# Mutating a minibinder against an Alicyclobacillaceae cytosolic protein

Target, a cytosolic protein from Alicyclobacillaceae (possibly one domain of it): MDEILFDEVETTRTRHIGFITGGKRFDFTLTNSEHFFGKTIVTCLQSNRSALLDGDDIENIEYLAKFFNLSMEDAQHLSSFLKLPLTNPVRTEQY

Starting binder: GKLLLRVVATVDLDKGTVTHVISNDKNGKNVKISDKVVKKMNKVVKNTDKSDRVKIVKKIIKVLKKEIVGDGARARAKLIQSEDFISIGITFTQ

Co-folded model of the target and the binder:
């Protein structure tokens, strides 16, 4: 029997981060949801891949590369770009 | 329901392992999932066809119920999936 498991509405903060490294453009969204407490939903818009990450998780470059199907070099740059966003709360209202 | 535990974990389907595990009790305090429990989760992942993702998630929840929260606990799980990974947010309540 097919059933709806849940149907919930949530207001979230989503941070959009775009950058260029090695001549490549990357677009990421970072969303904090209470459904995944303690982690951030990090989505790469180029690969359509998402992972649940916190500031400690991005230090594992091998897994970061695997999560997003990236080279180790690109994953190292991604780790550097994500450090502050994942360790500093995103304000809901922009300045 | 009364909150017992929240667990976030990622299943690496290629390696057959559970990684990036955190959990918090009802007060938001970090609770460490022991290496023994992680090994039990790894065992059920490795012993389940990786195409049967629903079964993998159900078995992980069963391990957590047996080892940590009690068999009577109710679980709700939300998933983020890719070809290689299942990331799981689980809430256990009574």
């Amino acid at each position: 029997m097919d059933e709806i498991l849940f149907d919930e509405v949530e207001t979230t903060r989503t941070r959009h981060i775009g950058f260029i490294t090695g001549g490549k453009r990357f677009d990421f969204t970072l969303t904090n949801s209470e459904h995944f407490f303690g982690k951030t939903i990090v989505t790469c818009l180029q690969s359509n891949r998402s992972a649940l990450l916190d500031g400690d998780d991005i230090e594992n470059i091998e897994y970061l590369a695997k999560f997003f199907n990236l080279s180790m070099e690109d994953a190292q740059h991604l780790s550097s770009f994500l450090k502050l966003p994942l360790t500093n709360p995103v304000r809901t209202e922009q300045y | 329901g009364k909150l017992l535990l929240r667990v976030v974990a990622t299943v690496d389907l290629d390696k057959g392992t559970v990684t990036h595990v955190i959990s918090n009790d009802k007060n938001g305090k970090n609770v460490k999932i022991s290496d023994k429990v992680v090994k039990k989760m790894n065992k059920v992942v490795k012993n389940t066809d990786k195409s049967d993702r629903v079964k993998i998630v159900k078995k992980i929840i069963k391990v957590l119920k047996k080892e940590i929260v009690g068999d009577g606990a109710r679980a709700r799980a939300k998933l983020i999936q890719s070809e290689d990974f299942i990331s799981i947010g689980i809430t256990f309540t009574q």

The target site combined an aromatic loop (His35, Phe36, Phe37), hydrophobic strand residues (Ile41, Leu52) and a helical patch (Tyr63, Lys66, Phe67). The starting binder, which served as the first lead, met it mainly with side chains from its strands. Every structure and outcome below comes from computation, not experiment.

## Mutant 1: D12L + D84L

D12L + D84L scored far below the starting binder and could not be confidently placed on the target. Binder Asp12, in strand 1, had hydrogen-bonded to target Tyr63 and paired with Lys66, while binder loop residue Asp84 had paired with target Arg49. Leucine can form neither salt bridge, which probably explained the drop.

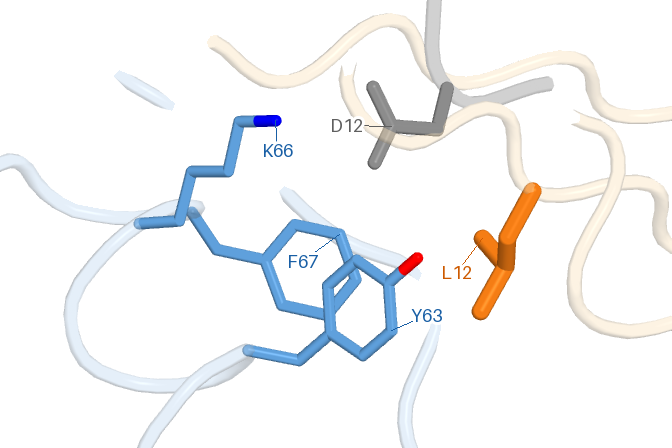
D12L laid onto the earlier pose, with the old side chain gray, the new one orange, and target Tyr63, Lys66 and Phe67 blue. The close-ups each come from a single predicted structure, whose polar contacts are dashed; the text counts only contacts that most of the models share.

## Mutant 2: K15D + H20M + K78G

K15D + H20M + K78G scored below the current lead, with no reliable pose. Binder Lys15 had only grazed the target, but His20, also in a loop, had rested against target Asp57, Tyr63 and Phe67. In strand 4, binder Lys78 had contacted target Phe6 and Phe36, hydrogen-bonded to His35 and paired with Glu8. Glycine offers no side chain for that work and tends to destabilize strands.

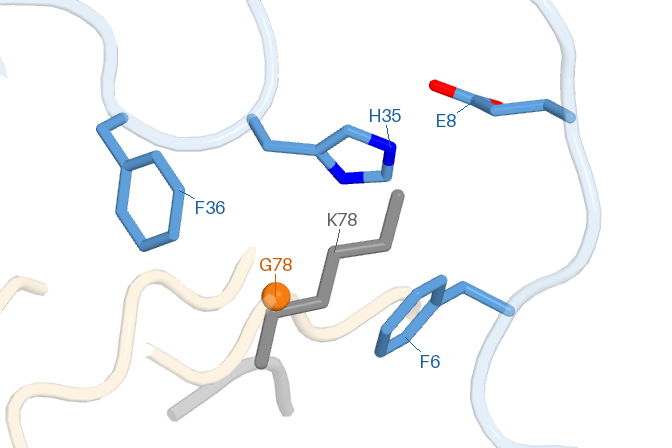
K78G beside target Phe6, Glu8, His35 and Phe36.

## Mutant 3: N42E + R76S + K78F

With N42E + R76S + K78F, the binder scored below the current lead, and its placement was uncertain. Its helix residue Asn42 had made no steady target contact. Its Arg76 and Lys78 had both formed salt bridges with target Glu8, so removing both positive charges may have been costly.

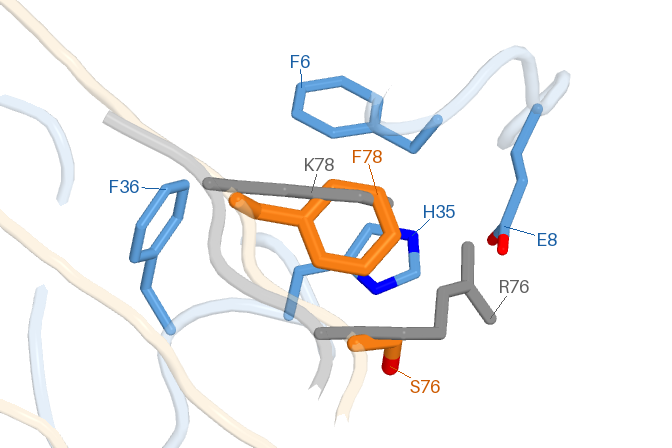
K78F and R76S near target Phe6, Glu8, His35 and Phe36.

## Mutant 4: N24M + A77W + K78H

N24M + A77W + K78H scored above the starting binder and became the current lead. Binder His78 gave up the salt bridge to target Glu8 but kept the packing against Phe6, His35 and Phe36 and the hydrogen bond to His35. A polar ring plausibly suited these aromatic neighbors. Binder Met24 lay against target Phe37 as asparagine had, and binder Trp77, like alanine, only brushed target Phe6. No single mutation could be credited.

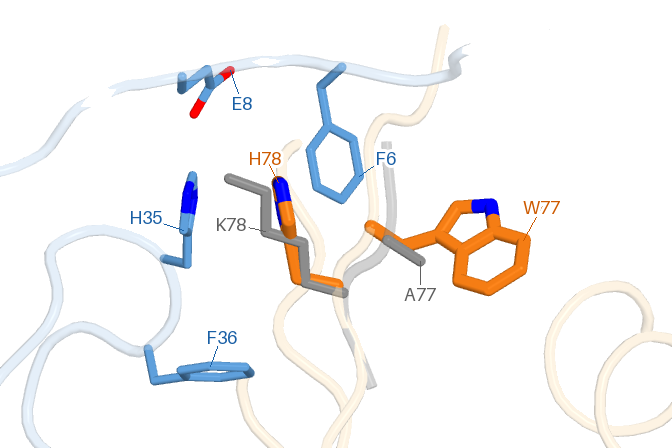
K78H and A77W with target Phe6, Glu8, His35 and Phe36.

## Mutant 5: I22V + G89Q

The pair I22V + G89Q scored far below the current lead and gave no dependable complex. Binder Ile22, in strand 3, had covered target Phe37, Gly38 and Lys39, and valine has less reach. Binder Gly89, in strand 5, had lain close to target His35 and Phe36, where glutamine may have lacked room.

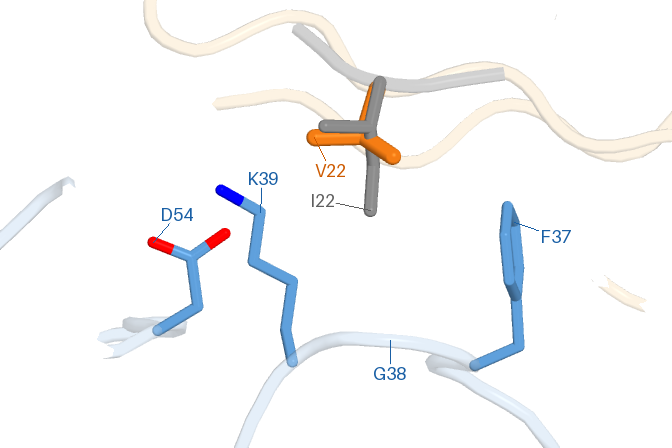
I22V overlaid on the earlier pose, near target Phe37, Gly38 and Lys39.

## Mutant 6: R6T + K15R

R6T + K15R scored far below the current lead, leaving the pose unresolved. In the lead, binder Arg6 of strand 1 lay against target Phe37 and held Glu34 through a salt bridge and a backbone hydrogen bond. Short, neutral threonine seemed a likelier cause than the conservative swap at peripheral position 15.

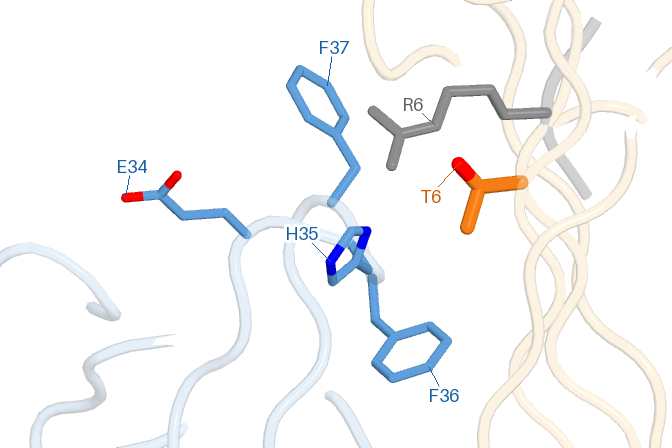
R6T beside target Glu34, His35, Phe36 and Phe37.

## Mutant 7: R6K + K15A + H78V

Combining R6K + K15A + H78V gave a score far below the current lead. Binder Lys6 still met target Phe37 but no longer engaged Glu34, despite its charge. Binder Val78 kept the aromatic contacts without the hydrogen bond to target His35, and binder Ala15 lost a marginal touch on target Tyr63. Packing alone apparently could not replace the polar interactions.

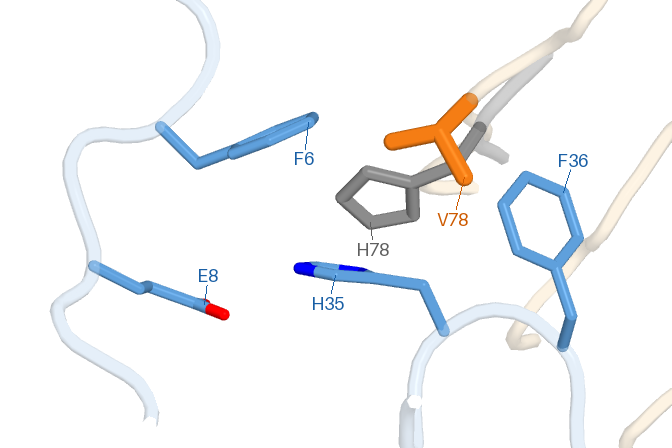
H78V among target Phe6, Glu8, His35 and Phe36.

## Mutant 8: H20K + I22E + D84L

H20K + I22E + D84L scored far below the current lead, and no trustworthy pose emerged. The binder lost the His20 ring from target Tyr63 and Phe67, gained a charge where its Ile22 had covered the target loop, and lost the partner for target Arg49. Any of these could have contributed.

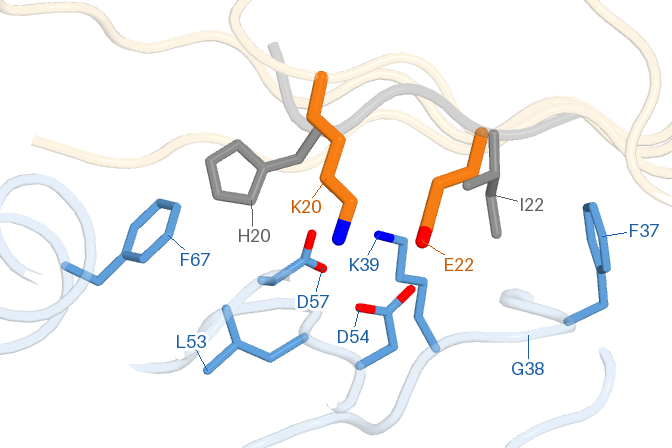
H20K and I22E laid onto the earlier pose, with target Phe37, Lys39, Asp54, Asp57 and Phe67.

## Mutant 9: M24N + I88M

M24N + I88M scored above the current lead and replaced it, with Trp77 and His78 carried along. The restored binder Asn24, in strand 3, still contacted target Phe37. Binder Met88, in strand 5, only skimmed target Phe36 and Leu52, as isoleucine had. Binder Val8 newly reached target Leu52, suggesting a subtle repacking, but the contacts did not clearly explain the gain.

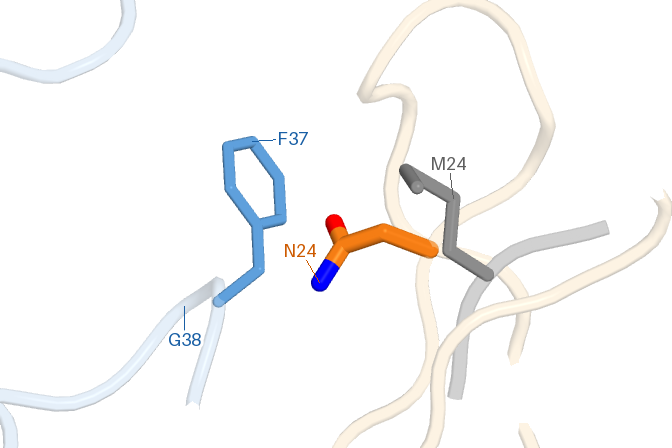
M24N next to target Phe37 and Gly38.

## Mutant 10: D14E + F85L

The score for D14E + F85L fell far below the current lead. Binder loop residue Glu14 preserved the salt bridge to target Lys66. In strand 5, binder Phe85 had spanned target Tyr63, Lys66 and Phe67, whereas leucine reached only Phe67. Binder Thr10 and Asp12 also lost packing on that patch, making the missing ring the likelier cause.

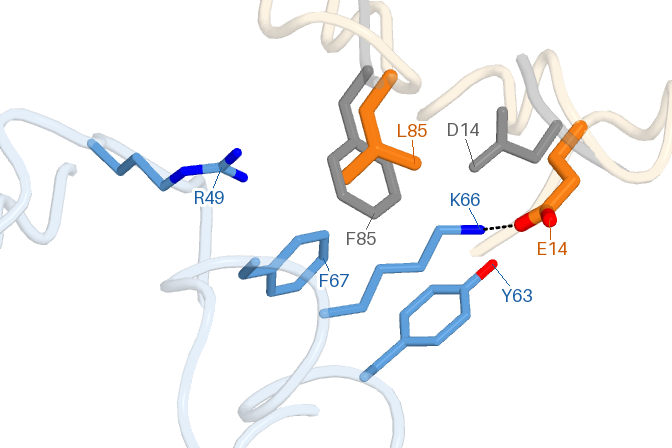
F85L and D14E with target Arg49, Tyr63, Lys66 and Phe67.

## Mutant 11: H20N + H78Q

H20N + H78Q scored below the current lead. Binder Gln78 reproduced histidine's contacts, including the hydrogen bond to target His35. Binder Asn20 kept target Asp57 but lost Tyr63 and Phe67, which suggested that the smaller amide could not bridge them as the ring had.

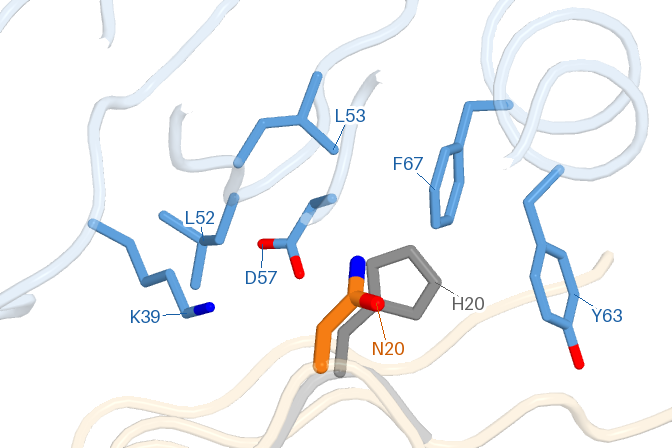
H20N near target Asp57, Tyr63 and Phe67.

## Mutant 12: V8D + M88I

With V8D + M88I, the binder scored far below the current lead and had no well-defined placement. Its Val8, in strand 1, had nestled against target Phe36, Lys39 and Leu52, and burying a carboxylate there was probably unfavorable. Restoring binder Ile88, at the fringe of the interface, may have added to the loss.

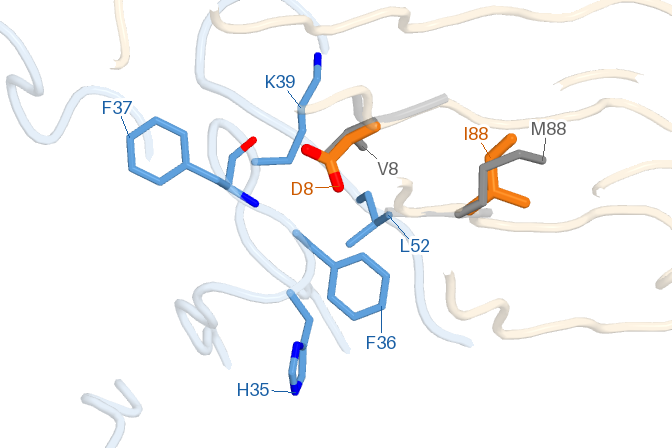
V8D and M88I overlaid on the earlier pose, near target Phe36, Lys39 and Leu52.

## Mutant 13: T10L + I80T

T10L + I80T scored far below the current lead, without a credible pose. Binder Ile80, in strand 4, had sat against target Phe36, Ile41, Ser50 and Leu52, a mostly hydrophobic surface that smaller, polar threonine would likely fill poorly. Leucine in place of binder Thr10 may also have crowded target Phe67.

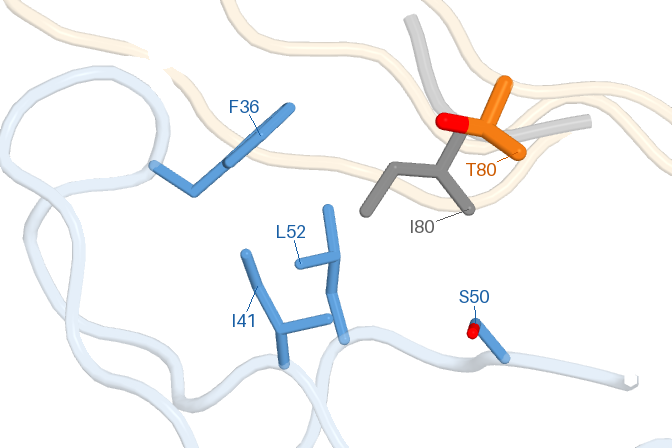
I80T laid onto the earlier pose, with target Phe36, Ile41, Ser50 and Leu52.

## Mutant 14: R6K + H20K + G89A

The triple mutant R6K + H20K + G89A scored far below the current lead. Binder Lys6 again missed target Glu34, and binder Lys20 traded histidine's packing for salt bridges to target Asp54 and Asp57. Binder Ala89 met target Phe36 and Phe37, while binder Val8 lost target Phe36 and Leu52. The new contacts apparently did not repay those lost.

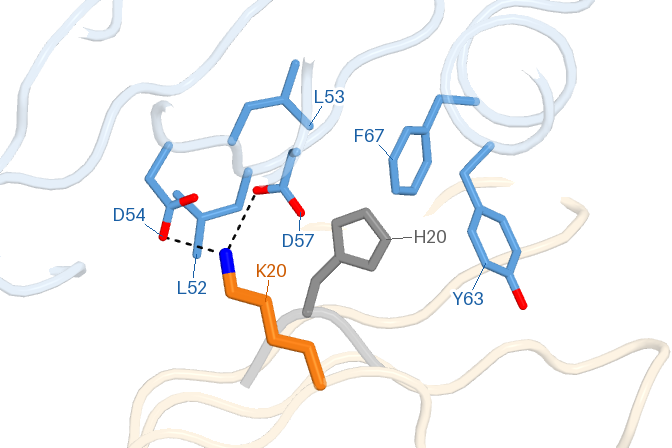
H20K beside target Asp54, Asp57, Tyr63 and Phe67.

## Mutant 15: R6N + T19M

R6N + T19M scored far below the current lead. In strand 2, binder Met19 added target Phe67 to threonine's contact with Tyr63, although binder His20 lost that tyrosine. Binder Asn6 no longer held target Glu34 or Phe37, consistent with a need for arginine's length and guanidinium group.

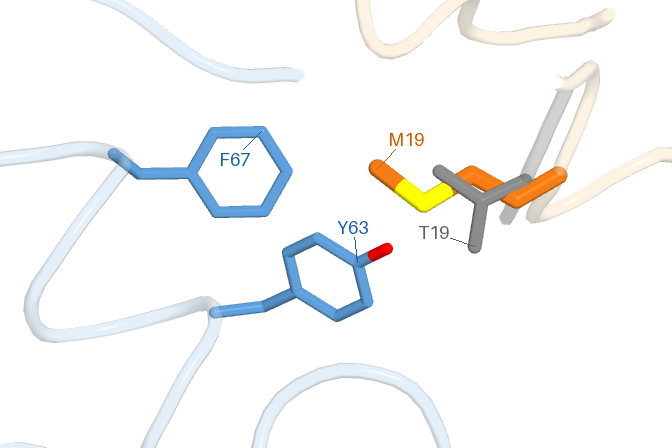
T19M against target Tyr63 and Phe67.

## Mutant 16: R6L + K15F + M88I

Together, R6L + K15F + M88I scored far below the current lead and left the placement in doubt. Binder Lys15 and Met88 had made only glancing contacts. Leucine could not reproduce the salt bridge from binder Arg6 to target Glu34, a plausible cause, though Arg6 was never mutated alone.

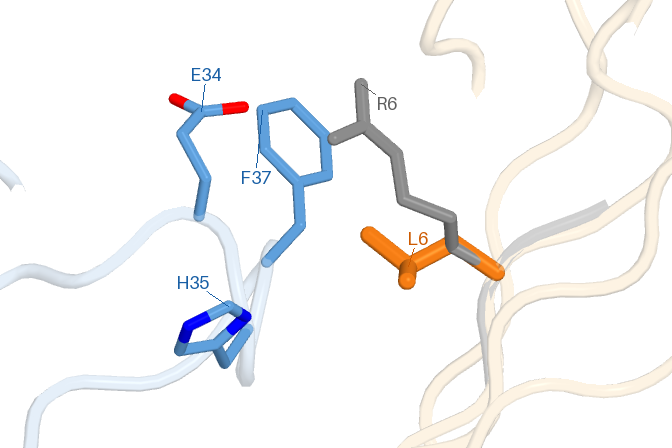
R6L overlaid on the earlier pose, near target Glu34, His35 and Phe37.

## Mutant 17: V8A + G28E + D84E

V8A + G28E + D84E scored below the current lead. Binder Ala8 touched target Phe37 and Lys39 but lost Phe36 and Leu52. In the binder's loops, Glu28 made no steady contact, while Glu84 kept the salt bridge to target Arg49 and also met Lys66. Reduced hydrophobic packing at position 8 seemed the simplest explanation.

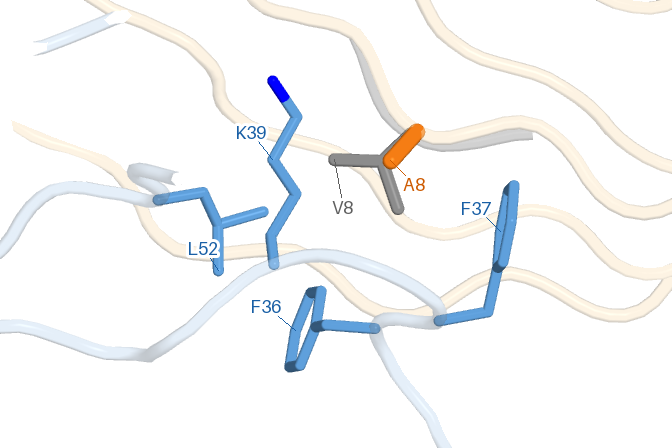
V8A with target Phe36, Phe37, Lys39 and Leu52.

## The final design

Mutant 9 was the best overall. It differed from the start by A77W + K78H + I88M, scored far above it and had a confidently predicted interface.

Final sequence: GKLLLRVVATVDLDKGTVTHVISNDKNGKNVKISDKVVKKMNKVVKNTDKSDRVKIVKKIIKVLKKEIVGDGARARWHLIQSEDFISMGITFTQ

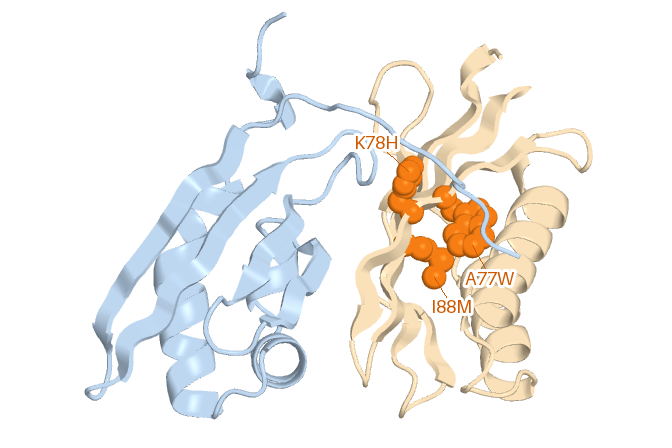
The final complex, with the target pale blue, the binder pale orange and side chains that differ from the start as orange spheres.

## What this target wants from a binder

Because mutations always came in groups, these preferences are inferences. The predictions favored branched hydrophobic side chains, binder Val8 and Ile80, against target Phe36 and Leu52, with binder Ile22 against target Lys39. They also favored rings, binder His20 and Phe85, against target Tyr63 and Phe67, and a residue at binder position 78, such as histidine, that both packs and hydrogen-bonds to target His35.

Around this core, the favored charge pairs joined binder Arg6 to target Glu34, binder Arg76 to target Glu8, binder Asp12 and Asp14 to target Lys66, and binder Asp84 to target Arg49. The predictions disfavored designs that replaced Arg6, even with lysine, removed the acids at 12 and 84, shrank or charged the core side chains, or enlarged binder Gly89.